# Side-chain swaps in a nanobody against a glutaredoxin family protein

The target is a glutaredoxin family protein from Chloroflexota.

Target sequence: MSREVTLYTRSDCGLCNEAIEELWMLRGSLGFTLVSRNVDDDPALIERYNDVVPVIAVGDHVVAHAPIDFTNLRDALSAALG

Starting nanobody (both chains are numbered sequentially): QVQLVESGGALVQPGGSLRLSCAASGFTDNDYYLRWYRQAPGKEREWVAGMDTRAGWKSYEDSVKGRFTISRDDARNTVYLQMNSLKPEDTAVYYCNVLDGDEYWGQGTQVTVSS

Co-folded model of the target and the binder:
């Protein structure tokens, strides 16, 4: 069973710094594998997420996207990871 | 026990280059989010660059883009900061910092850019 959280980013993304830092910290309490994907590397990802990067997802379920409310992120991730 | 040890700090002339190293040990998973910070005398510590070692994603503070490059040697669990075109304003103690469920700091290495 995969407990995987995907962060969709882009190359020059100031908001992505906050998201990646928070996700690396949350691994201590939630115990997930963090996978980052740069949308600039894949035209399909650009089309899907271009205006809302950073995006935090569990599988196909988008848990959060820009602008991210970090006060609720932990609970939302916990619910999505089940 | 997690340990971070920086090295490579030196005195260098403006326009010169240095490579800093951060040797990390004690991590169960060999991946983490590594950051470089610096602190000049009388100033607050400021972020310089970061790297997600699993994904290879890298980010830089605007004033160092194009001059500094972060990289990793997975075999030695060491992250580097290559600093080119150094300026007097780059003078600082440079710290490596790691996030993985907690935050860890190194002790720092002094970089001085002066004629």
């Amino acid at each position: 069973m995969s407990r995987e959280v995907t962060l969709y980013t882009r190359s020059d993304c100031g908001l992505c710094n906050e998201a990646i830092e928070e996700l690396w910290m949350l691994r201590g309490s939630l115990g997930f594998t963090l996978v980052s994907r740069n949308v600039d590397d894949d035209p399909a990802l650009i089309e899907r997420y271009n205006d809302v990067v950073p995006v935090i997802a569990v599988g196909d379920h988008v848990v959060a996207h820009a602008p991210i409310d970090f006060t609720n992120l932990r609970d939302a991730l916990s619910a999505a990871l089940g | 026990q997690v340990q971070l040890v920086e090295s490579g700090g030196a005195l260098v002339q403006p326009g010169g280059s240095l490579r800093l190293s951060c040797a990390a040990s004690g991590f169960t998973d060999n991946d983490y989010y590594l950051r470089w910070y610096r602190q000049a005398p009388g100033k607050e510590r400021e972020w310089v660059a970061g790297m997600d070692t699993r994904a290879g994603w890298k980010s830089y503070e605007d004033s160092v883009k194009g001059r500094f490059t972060i990289s990793r040697d997975d075999a030695r669990n060491t992250v580097y900061l290559q600093m080119n075109s150094l300026k007097p304003e780059d003078t600082a103690v440079y710290y490596c910092n790691v996030l993985d469920g907690d935050e860890y700091w190194g002790q720092g290495t002094q970089v001085t850019v002066s004629s």

Every structure and outcome here is computed, and none is measured.

## Y33→F + D100→S

With Y33→F + D100→S, would the binder hold the target more firmly?

Result: No, much less firmly, by prediction. In the parent, the best design so far, binder Y33 lies against target I20, E21 and W24, while binder D100 rests on target W24 and forms a salt bridge with target R27. The mutant gives up a hydroxyl and a charge and cannot be placed reliably. Either swap could be responsible.

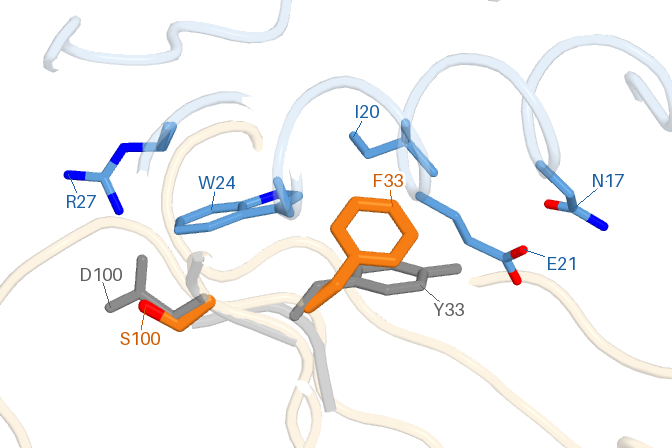
Y33→F + D100→S laid onto the parent's pose near target I20, E21, W24 and R27, with old side chains gray, new ones orange and target residues blue. Each close-up shows one of several predicted models, with close polar atoms joined by dashes; the text follows the consensus of the predictions, so the two can differ.

## A55→N + D102→T

Would the A55→N + D102→T mutant lose grip on the target?

Result: Yes, its predicted grip loosens. Binder A55 in CDR2 only grazes target S36, as binder D102 in CDR3 does target M25. The mutant's pose is uncertain, and such faint contacts do not explain why.

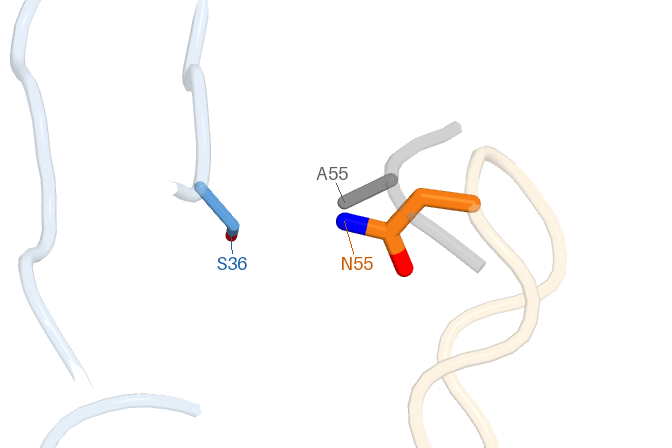
A55→N beside target S36.

## D102→E

Does D102→E make the binder less effective?

Result: No, it is predicted to be more effective, and this mutant becomes the parent. Glutamate keeps the negative charge and adds one carbon of reach. Both residues merely brush target M25, so the contacts leave the gain unexplained.

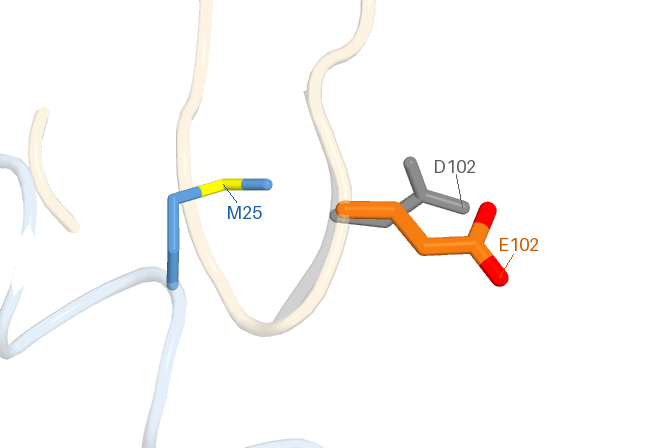
D102→E beside target M25.

## Y33→H

Would you call the Y33→H mutant a stronger or weaker binder?

Result: Much weaker, as modelled. The tyrosine in CDR1 covers I20, E21 and W24 along one face of a target helix, and with histidine no dependable pose emerges. The smaller, more polar ring probably covers this largely nonpolar patch poorly.

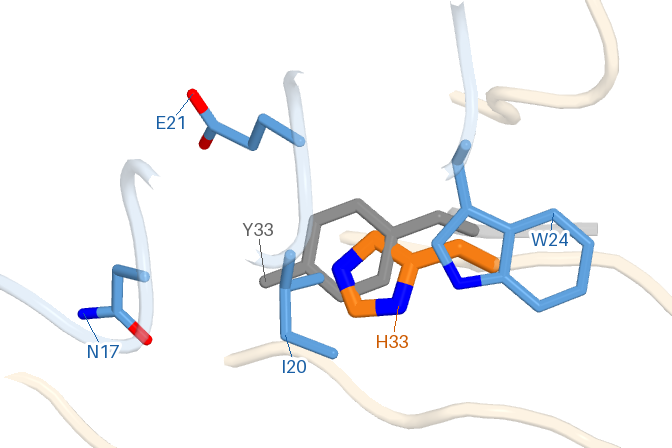
Y33→H near target N17, I20, E21 and W24.

## D29→Y

With D29→Y, would the binder hold on more firmly?

Result: No, the computed hold is less firm. The aspartate in CDR1 pairs with target R27, whereas the tyrosine finds no lasting partner. Losing that charge attraction with nothing in return is the likely cost.

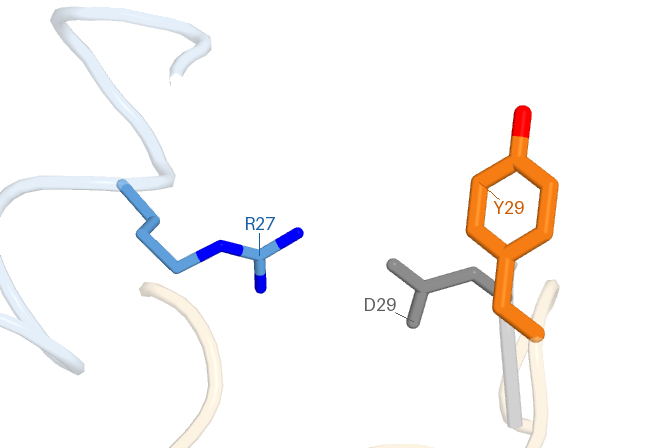
D29→Y beside target R27.

## G101→T

Would the G101→T mutant lose grip?

Result: Yes, its expected grip loosens greatly. Binder G101 in CDR3 makes a backbone-to-backbone hydrogen bond with target W24, and the mutant has no trustworthy pose. Glycine fits tight spaces and allows unusual backbone angles, and the loop may depend on either.

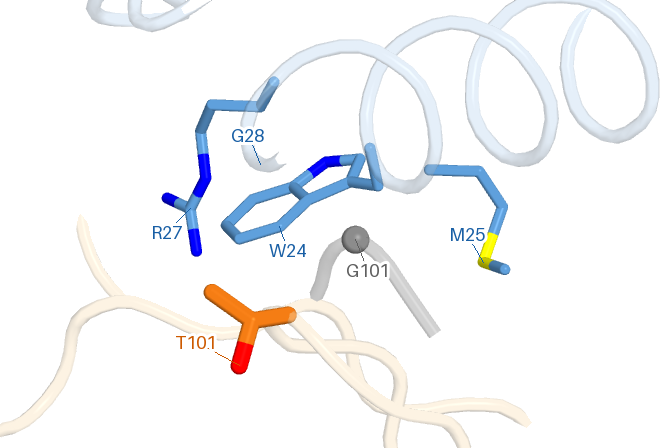
G101→T near target W24, M25, R27 and G28.

## D52→E

Does D52→E make the binder less effective?

Result: No, it is more effective in the model, and the swap is kept. The aspartate in CDR2 touches target I20 and W24 and hydrogen-bonds to the latter. Glutamate gives up the packing against target W24 but keeps the rest and adds a hydrogen bond to target S36. Its extra length seems to let it span helix and strand.

Binder W57 also gains contact with target T9 and a hydrogen bond to the target R10 backbone. These gains apparently outweigh two losses: binder D29's salt bridge with target R27 and binder R35's packing against target E21.

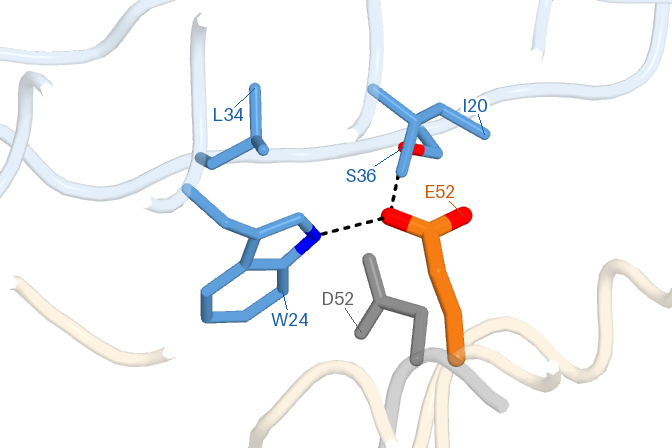
D52→E among target I20, W24, L34 and S36.

## Y32→I

Is the Y32→I mutant a stronger or weaker binder?

Result: Weaker, by prediction. Both residues only skim target W24. Binder L99 gains contact with that tryptophan, but binder Y33 loses a hydrogen bond to target N17. The aromatic ring at 32 may help position its CDR1 neighbor.

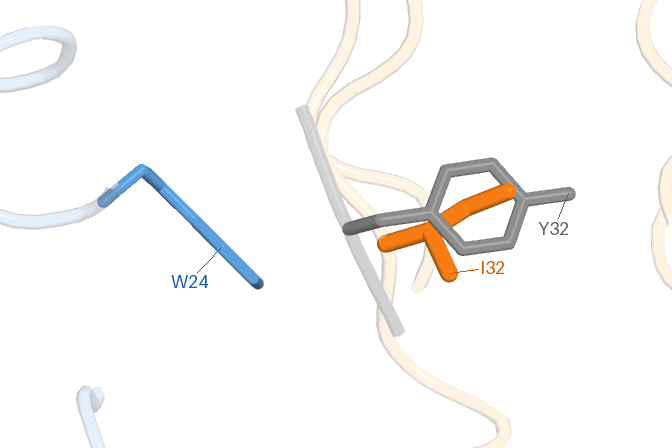
Y32→I beside target W24.

## D100→E

With D100→E, would the binder hold on more firmly?

Result: No, the predicted hold is less firm. The salt bridge with target R27 survives, but the side chain no longer rests on target W24. Contact with target N17 also passes from binder W57 to binder W47. Charge alone seems insufficient here, since the shorter aspartate serves both target R27 and W24.

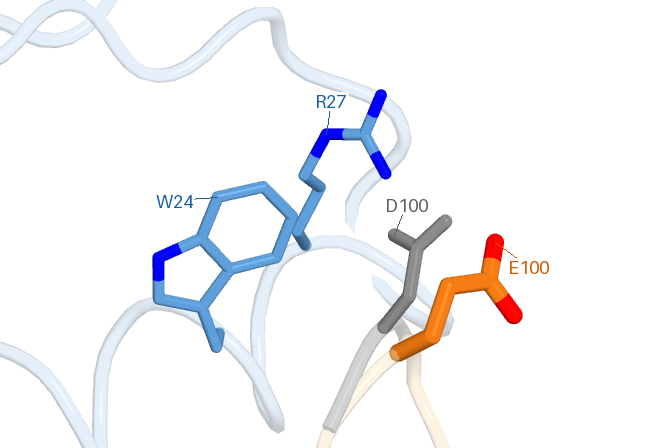
D100→E beside target W24 and R27.

## D100→A

Would the D100→A mutant lose grip?

Result: Yes, its modelled grip loosens sharply, and its placement becomes unreliable. Alanine cannot pair with target R27 and offers target W24 less surface. Together with the glutamate mutant, this suggests that both charge and fit matter.

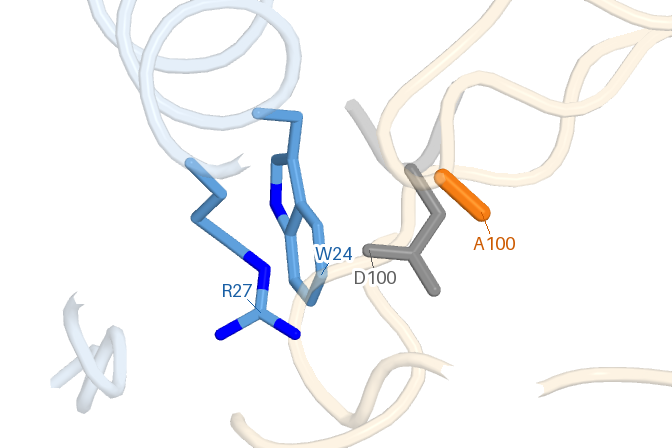
D100→A laid onto the parent's pose beside target W24 and R27.

## D31→N + W57→Y

Does D31→N + W57→Y make the binder less effective?

Result: No, it is computed to be more effective, and both swaps carry forward. In CDR1, binder D31 grazes target W24 and L34, and asparagine grazes only the former. In CDR2, tyrosine keeps the tryptophan's contacts with target T9, C16 and I20. It drops the hydrogen bond to the target R10 backbone and now hydrogen-bonds to target N17 instead of lying against it, while binder Y33 loses its own bond to that residue.

A ring bearing a hydroxyl plausibly suits this mixed polar and nonpolar surface, but neither swap can be credited alone.

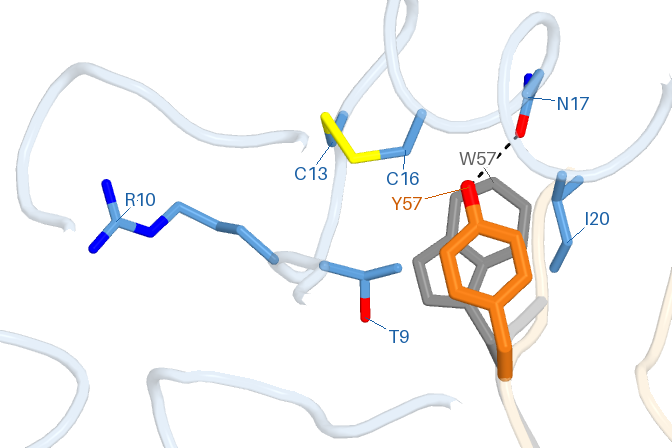
W57→Y among target T9, R10, C13, C16, N17 and I20.

## A55→S

Is the A55→S mutant a stronger or weaker binder?

Result: Neither; predicted binding is comparable, and the parent stays. Binder A55 by now sits against target S36. Serine does the same, and its hydroxyl adds no hydrogen bond to the target.

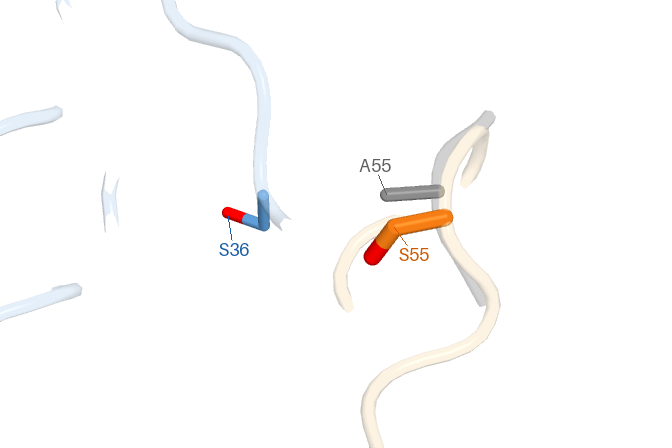
A55→S beside target S36.

## Y33→N

With Y33→N, would the binder hold on more firmly?

Result: No, the expected hold is far less firm, with no clear pose. Asparagine can hydrogen-bond but has no ring to spread over target I20, E21 and W24. As with histidine, a smaller polar residue seems a poor substitute for tyrosine's broad face.

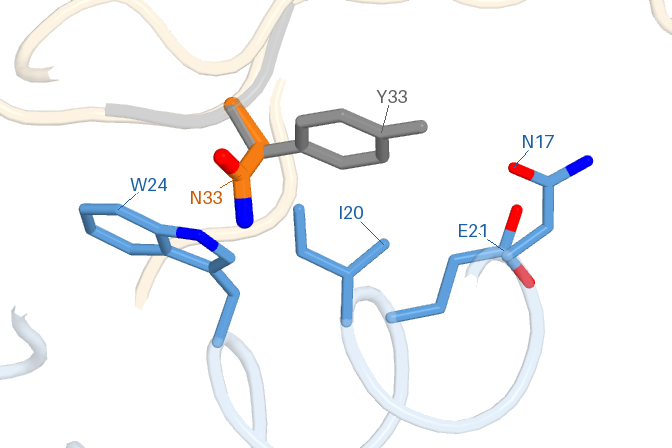
Y33→N laid onto the parent's pose near target N17, I20, E21 and W24.

## A55→D

Would the A55→D mutant lose grip?

Result: No, its predicted grip tightens, and it becomes the parent. Aspartate keeps alanine's contact with target S36 and adds a hydrogen bond to that residue's backbone, while binder R54 gains one to the target L34 backbone. Exposed backbone along a strand offers polar partners, which a carboxylate may engage better than serine does. The similarly shaped asparagine appeared only with a second swap, in an earlier parent, so it gives no clean comparison.

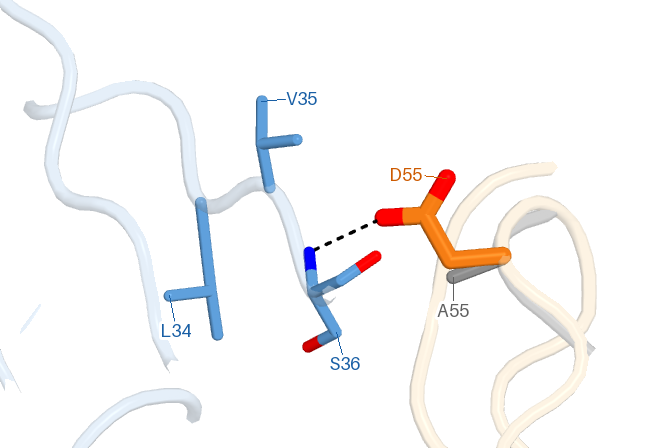
A55→D beside target L34, V35 and S36.

## L99→S

Does L99→S make the binder less effective?

Result: Yes, far less effective in the model. The leucine in CDR3 nestles against target E21 and M25, and the serine mutant cannot be positioned with confidence. Methionine and the carbon stem of glutamate offer a greasy surface that a small polar residue probably leaves uncovered.

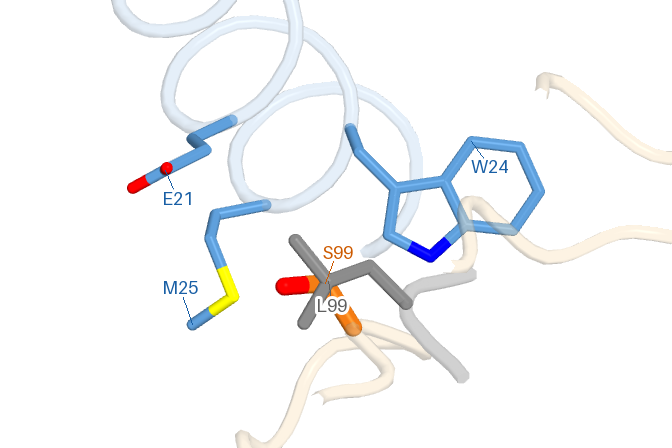
L99→S near target E21, W24 and M25.

## G101→D

Is the G101→D mutant a stronger or weaker binder?

Result: Much weaker, by prediction. Aspartate preserves the backbone hydrogen bond with target W24, touches target G28 and hydrogen-bonds to its backbone. Binder L99 gains contact with target W24 too. These added contacts do not explain the loss, but threonine also fares badly, which suggests that the loop needs glycine's small size or flexibility.

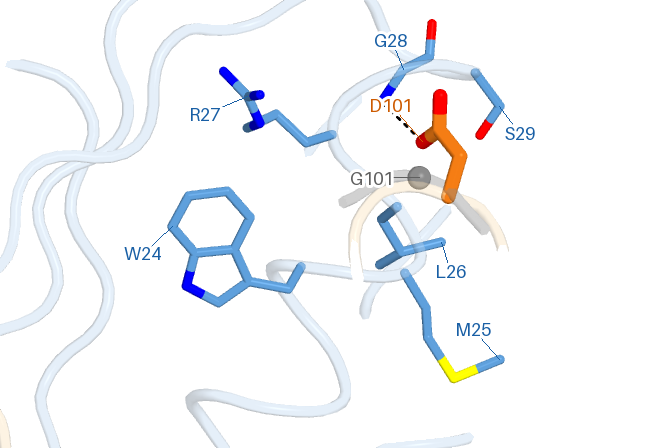
G101→D near target W24, M25, R27 and G28.

## What this target wants from a binder

The best design carries D31→N + D52→E + A55→D + W57→Y + D102→E and is predicted to bind far better than the starting nanobody.

Final sequence: QVQLVESGGALVQPGGSLRLSCAASGFTDNNYYLRWYRQAPGKEREWVAGMETRDGYKSYEDSVKGRFTISRDDARNTVYLQMNSLKPEDTAVYYCNVLDGEEYWGQGTQVTVSS

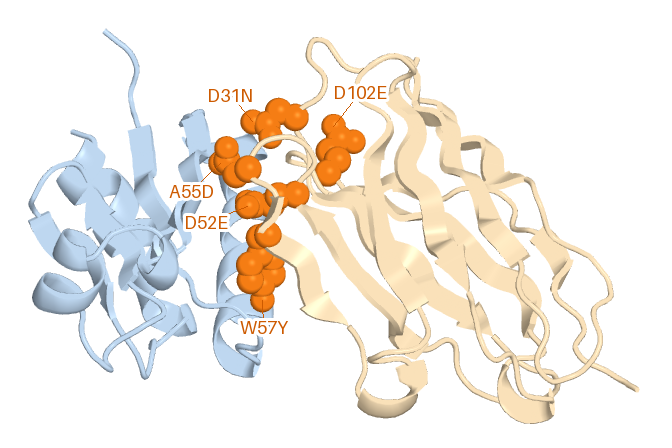
The final complex, with the target pale blue, the binder pale orange and side chains that differ from the start as orange spheres.

The predictions favor covering the target's helical face of I20, E21, W24 and M25 with a broad aromatic, binder Y33, and an aliphatic side chain, binder L99. Beside them, they favor a short acid, binder D100, touching target W24 and R27, and a glycine, binder G101, bonding backbone to backbone with target W24.

In CDR2 they favor a long acid at 52, linking target W24 and S36, and a short acid at 55 for the target S36 backbone. Binder Y57 covers target T9, C16 and I20 and hydrogen-bonds to target N17 and the C13 backbone, though it arrives together with binder N31. Glutamate is preferred to aspartate at binder 102, for unclear reasons.

The final model also links binder R35 to target E21 and binder K65 to target D12 by salt bridges, and binder R54 and S59 to target L34 and N17 by hydrogen bonds. No swap tests those binder positions.

The predictions disfavor smaller polar residues at binder 33 and 99, lengthening or removing the acid at 100, tyrosine at 29 and isoleucine at 32. They also disfavor replacing the glycine at 101, even when the new side chain adds contacts.